An arginine in a loop of aspartate 1-decarboxylase stands out at the site examined here, where two helices of an 83-residue minibinder and the loop between them all converge on it.

The target sequence is: MRNLLRSKIHRAYITSTDADYIGSIIIDRELMDRADLWDYEKVLICDVTNGNRWETYVLPGDRGSGRVSVQGAGARLCDVGDCVIILSFDVSDRPVDPKMILVDRNNRFVEYLEGVPVEEPVH

The starting binder is: SSEELRKKLRAKLEEAKAGASPDSKFVKGLFKRYDVAEPVNYDHLWFLSNVVKEHLKLHPEDPDKKAYQKILADIEALMKEAQ

Predicted complex (target, then binder):
């Protein structure tokens, strides 16, 4: 069994923090659906802006809102406007085809990122 | 135009910075969203208005509340121009 990347949201922007609420990360439902993230799924948050990393679980925000809200203890590790990478892993004995997405500055889905190089003539 | 809106929004963000504490993390966070030369349209303004609204809701004791209430009103006025 191996831990394999299953889902990735690349370079989203944190829209709010609330250290006083029950810990989670709220993510726009559209992004969750595109990245195949499920309610309560464990994610690793990598803050590109400050280098901090933490784990939490995901809950959905309103579809199309662009919301990426960090709640609870994780809110002490980041600030509004930080750029983050959100990762989920699968425990599998077989290769996984990950759903990796790029978002724009409004946290809108832009495109899927390739997990495997496009085949081209080499040399 | 998108460039005209970007200039107006930048001016309003500078006003918010001047009215807020020099070390405001929230104002710095708003500028992180605007230090790039990207188009400003209704959708971007709407997104930012929600960021400010949620901050005001979650942090009612923020000492810079009045500066953020003003930037929210300014963003909402720009949204009307963008429609």

All structures and outcomes here are inferred from computer predictions, not measured. The arginine is target R105. Around it, binder helix 2 faces target Y13 and D79 through D82, while helix 3 runs past target R108, S65 through R67, and T15 through D18. A script makes each candidate by applying replacements to the current lead, which at first is the starting binder.

If we make P39→A, D43→N and W46→Y, do we lose affinity?

Result: Yes, predicted affinity falls sharply. In the lead, the backbone of loop residue P39 hydrogen-bonds to target R105, while on helix 3, D43 forms a salt bridge with target R108 and W46 rests on target S65. The candidate cannot be placed reliably, so its contacts are unknown, and no single replacement can be blamed.

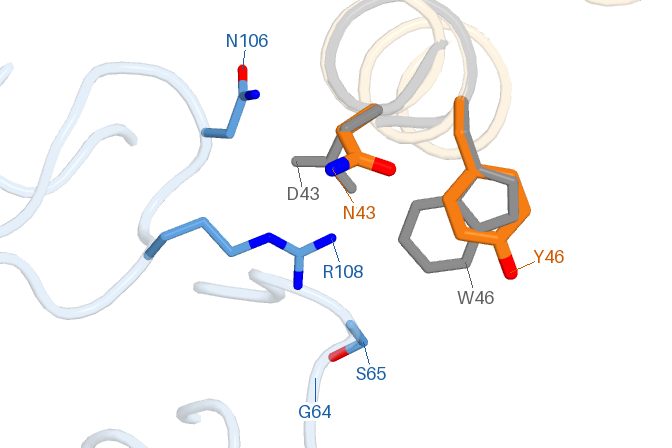
D43→N and W46→Y are laid onto the lead's pose near target S65 and R108, with old side chains gray, new ones orange and target residues blue. Throughout, dashed lines are the polar contacts of just the one model drawn; the text counts only contacts that most of the models share.

What's the effect of D43→W on binding to the target?

Result: Negative, by prediction. Tryptophan lies against target R108 but cannot form aspartate's salt bridge. The ring contact seems a poor substitute for pairing opposite charges.

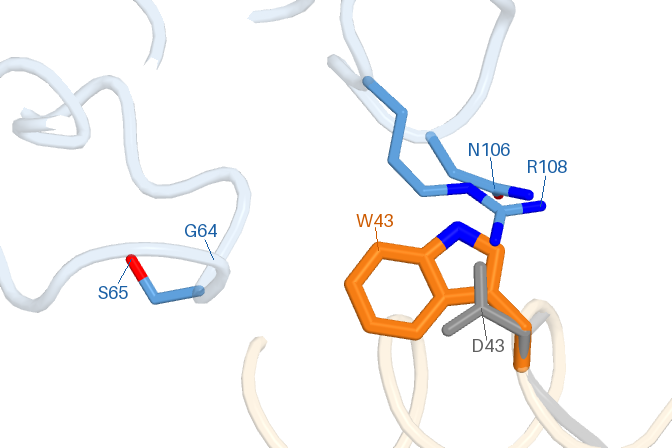
D43→W is shown with target S65, N106 and R108.

Can you tell me whether R33→V improves or worsens binding?

Result: It improves predicted binding, and this candidate becomes the current lead. On helix 2, R33 lies against target Y13 and R105 and hydrogen-bonds to the R105 backbone, whereas valine only grazes them and target G81. Elsewhere, binder E38 gains a backbone hydrogen bond to R105, and binder F47 reaches target N107. Removing a long, positive side chain from beside the target's arginine may let its neighbors settle.

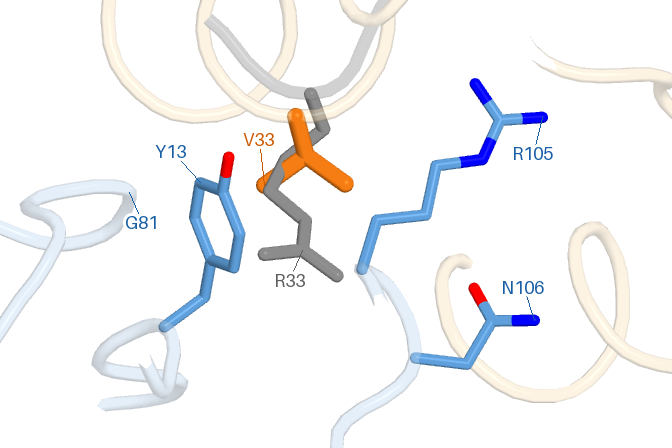
R33→V is shown with target Y13, G81 and R105.

If the candidate with K28→A, V36→A and D43→E were made, would it lose grip on the target?

Result: No, its grip is expected to tighten, and all three replacements are carried forward. On helix 2, position 28 has no lasting target contact before or after, and A36 gives up valine's packing and backbone hydrogen bond with target R105. Binder E38 also loses its backbone bond. E43 keeps the salt bridge to target R108 and adds packing there. Glutamate's longer reach is a plausible explanation, but its contribution is not isolated.

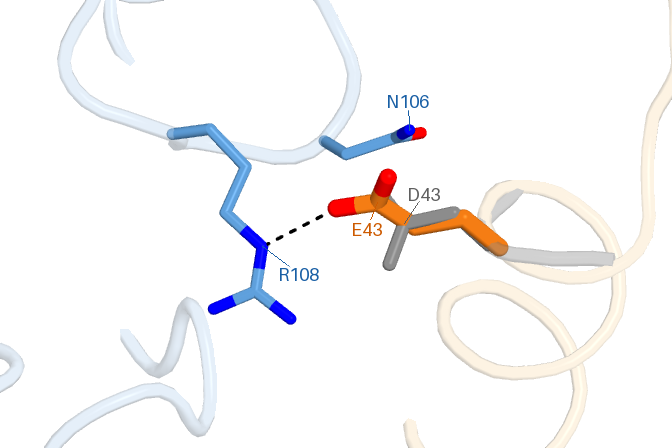
D43→E is shown with target N106 and R108.

Can you tell me, please, whether binding gets worse or better with K32→V, V33→Y and E43→K?

Result: Much worse, the prediction says. On helix 2, V32 and Y33 both touch target Y13 and G81, and Y33 hydrogen-bonds to the backbone of target I14. However, the salt bridge from K32 to target D82 disappears, K43 puts a like charge beside target R108, and binder F47 leaves target N107. The disrupted charge pairs probably outweigh the new contacts.

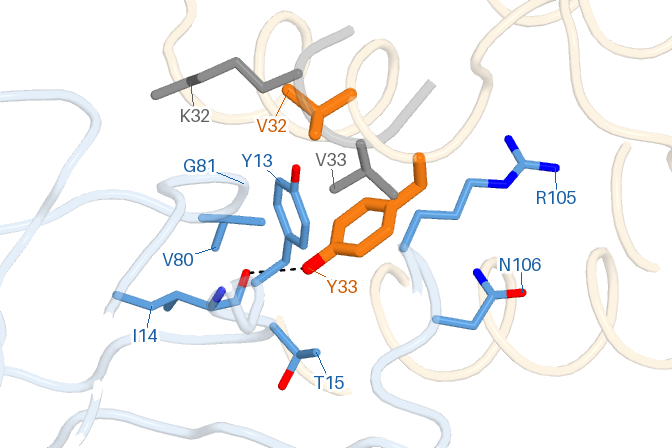
V33→Y and K32→V are shown with target Y13, I14 and G81.

If we make F26→Q, V40→Y and E54→N, do we lose affinity?

Result: Yes, computed affinity drops steeply. In the lead, F26 on helix 2 covers target V80, and V40 in the loop skims target R105. E54 on helix 3 hydrogen-bonds to target S16 and pairs with target R67. The candidate has no dependable pose. Losing a hydrophobic contact and a charge could both matter, but the effects cannot be separated.

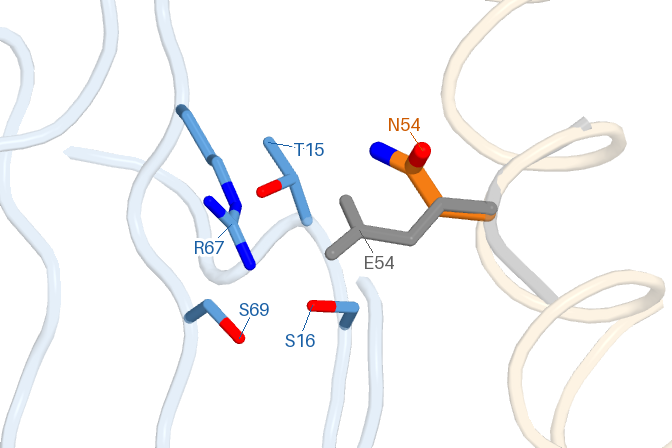
E54→N is laid onto the lead's pose near target S16 and R67.

What's the effect of G29→A, V40→K and E43→L on binding, in brief?

Result: Strongly negative, as modelled. In the lead, G29 on helix 2 lightly touches target V80 and G81, V40 sits near target R105, and E43 pairs with target R108. The candidate's placement is too uncertain to give new contacts. Crowding at 29, a positive charge at 40 and the missing acid at 43 are all possible causes.

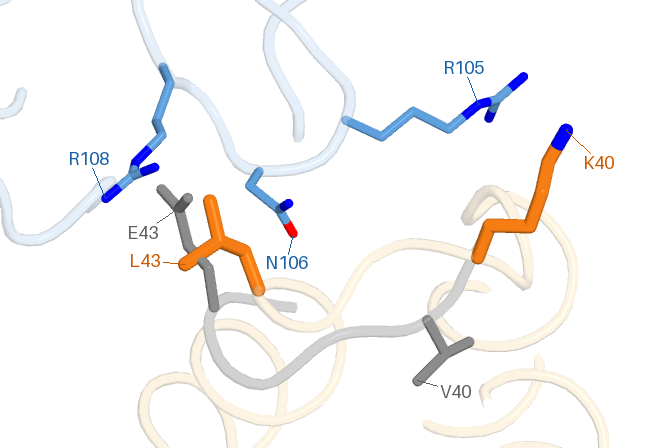
E43→L and V40→K are shown with target R105, N106 and R108.

Can you tell me whether combining F26→Y, E43→P and L58→I improves or worsens binding?

Result: It greatly worsens predicted binding. Y26 still meets target V80, and I58 on helix 3 still meets target D18. P43 loses target R108 and only brushes target N106, while binder E38, P39 and H44 each lose a contact with target R105. Proline may distort helix 3 and the preceding loop, though the other replacements could contribute.

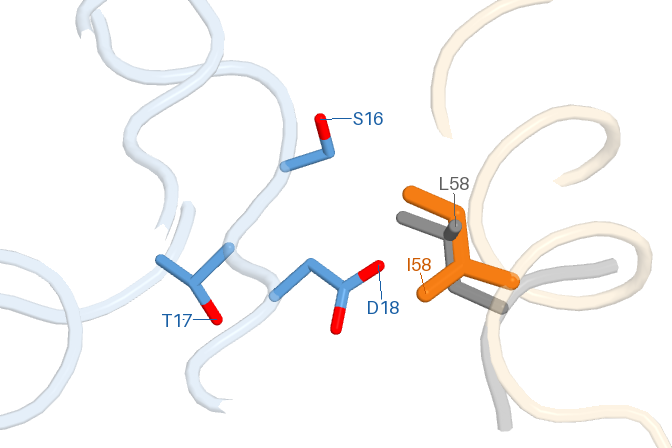
L58→I is shown with target S16, T17 and D18.

If the G29→N candidate were made, would it lose grip on the target?

Result: Yes, its modelled grip loosens greatly. Asparagine presses against target V80, which glycine only skims. Binder K32 gains a hydrogen bond to the V80 backbone, and binder A36 reaches target R105. These added contacts do not explain the loss, but the space may be too tight for a side chain.

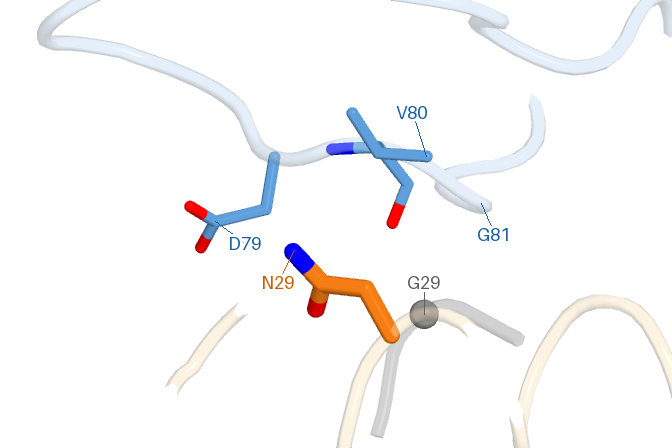
G29→N is shown with target D79, V80 and G81.

Does binding to the target get worse or better with F26→W?

Result: Far worse, according to the prediction. Both rings rest on target V80, but binder E43 loses its packing against target R108. The larger ring may shift how the binder sits.

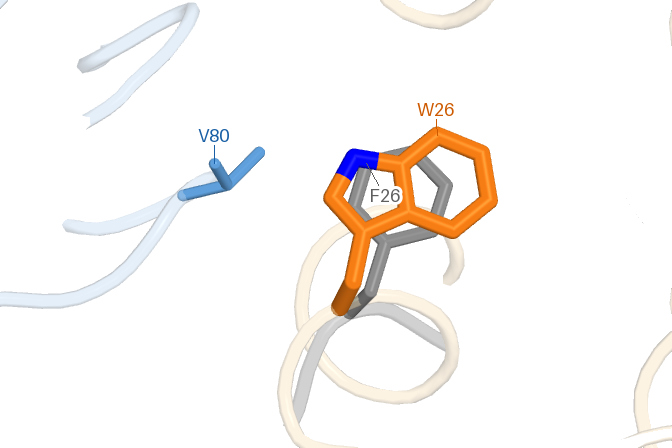
F26→W is shown with target V80.

If we make E38→S, do we lose affinity?

Result: No, predicted affinity is about the same, and the lead keeps E38. Serine stays against target R105 and adds a backbone hydrogen bond to it. This loop position apparently does not need a negative charge.

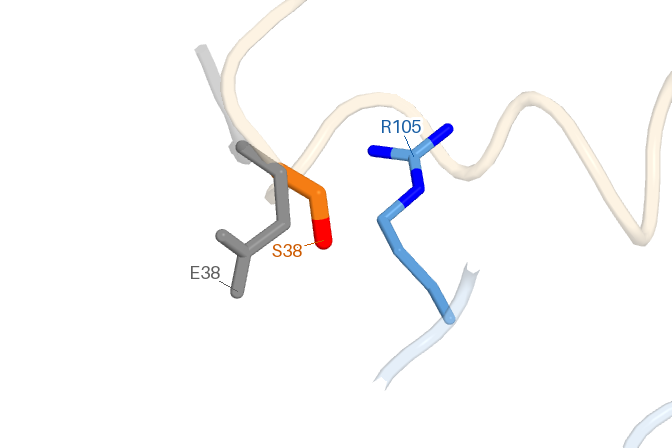
E38→S is shown with target R105.

What's the effect of K32→F on binding, in brief?

Result: Strongly negative, as computed. Phenylalanine keeps lysine's contact with target G81 but loses the salt bridge to target D82, and binder E43 no longer packs against target R108. The missing positive charge is the likely cause.

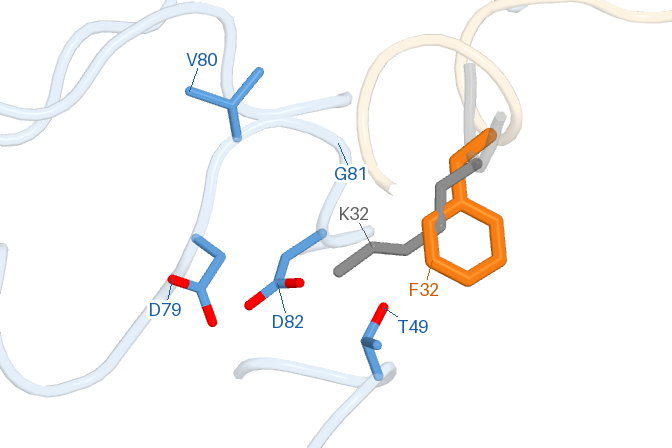
K32→F is shown with target V80, G81 and D82.

Can you tell me whether L58→K improves or worsens binding?

Result: Neither; the prediction looks neutral, and L58 stays. Lysine keeps leucine's contact with target D18 and adds a salt bridge to it, plus a hydrogen bond to target Q71. It also comes close to the positive target R67, and that repulsion may cancel the gains.

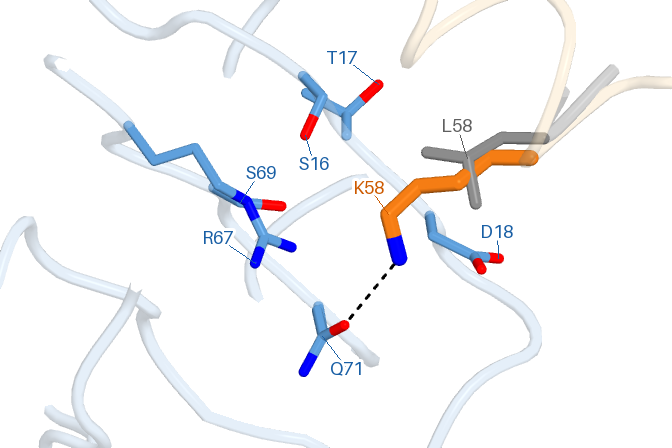
L58→K is shown with target D18, R67 and Q71.

If the E38→D candidate were made, would it lose grip on the target?

Result: No, its expected grip stays about the same, and the current lead is unchanged. The shorter aspartate hardly reaches target R105, where glutamate lies against it. As with serine, this suggests that the side chain at 38 contributes little.

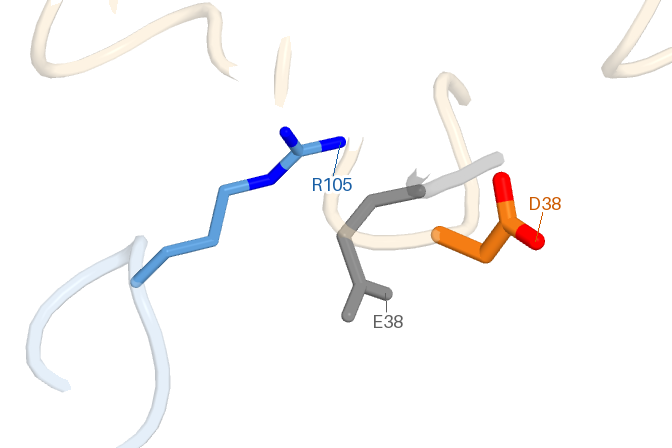
E38→D is shown with target R105.

Can you tell me, please, whether binding gets worse or better with K32→Y?

Result: Far worse, by prediction. Tyrosine keeps the contact with target G81 and adds one with target T49, but the salt bridge to target D82 is gone. Valine and phenylalanine lose it too, which suggests that packing cannot stand in for this charge pair.

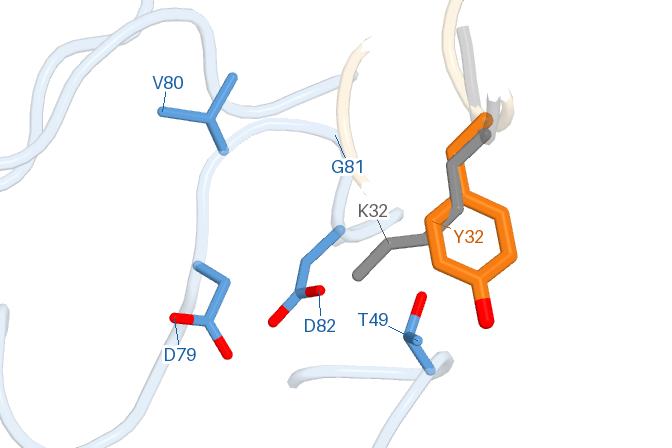
K32→Y is shown with target T49, G81 and D82.

If we make V33→L, do we lose affinity?

Result: No, we gain predicted affinity, and this candidate becomes the current lead. Leucine nestles against target Y13 and G81, which valine only grazes. Binder K32 gains a hydrogen bond to the backbone of target V80, while binder E43 loses its packing with target R108 but keeps the salt bridge. Leucine seems to fill the space without the original arginine's charge.

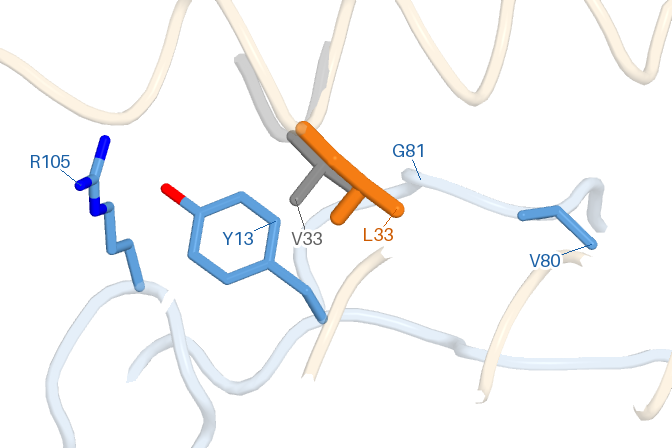
V33→L is shown with target Y13, V80, G81 and R105.

This last candidate is the best overall, and it is predicted to bind far better than the starting binder. It carries K28→A, R33→L, V36→A and D43→E.

Its sequence is: SSEELRKKLRAKLEEAKAGASPDSKFVAGLFKLYDAAEPVNYEHLWFLSNVVKEHLKLHPEDPDKKAYQKILADIEALMKEAQ

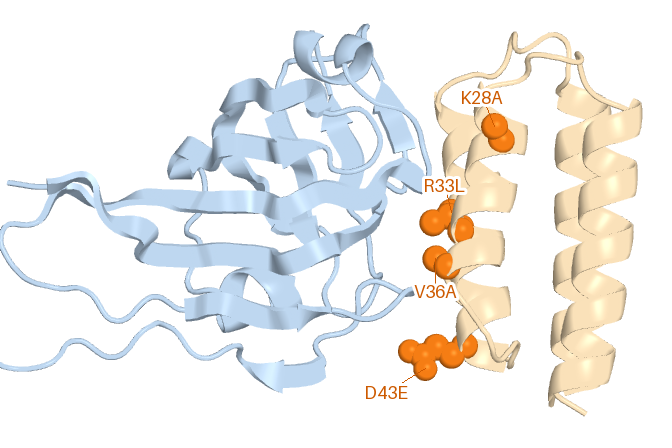
The whole final complex is shown with the target pale blue, the binder pale orange and the side chains that differ from the start as orange spheres.

For this target, the predictions favor a binder with matched charges: lysine at 32 for target D82, and an acid at 43, glutamate in the best design, for target R108. They also favor a medium-sized aliphatic side chain at 33 against target Y13 and G81, phenylalanine at 26 on target V80, and glycine at 29.

In the final model, the backbone of binder P39 and the side chain of binder H44 hold target R105. Binder F47 lies across target T15, G66, N106 and N107, and binder E54 engages target S16 and R67. None of these binder positions is varied alone, so their requirements are less certain. Binder positions 38 and 58 tolerate the single replacements tried, without benefit.

The predictions argue against aromatic rings in place of the charges at 32 and 43, tryptophan at 26 and asparagine at 29. Lysine or proline at 43 also looks unfavorable, though each appears only alongside other replacements. Extra contacts are no promise of better predicted binding, especially when they cost a salt bridge.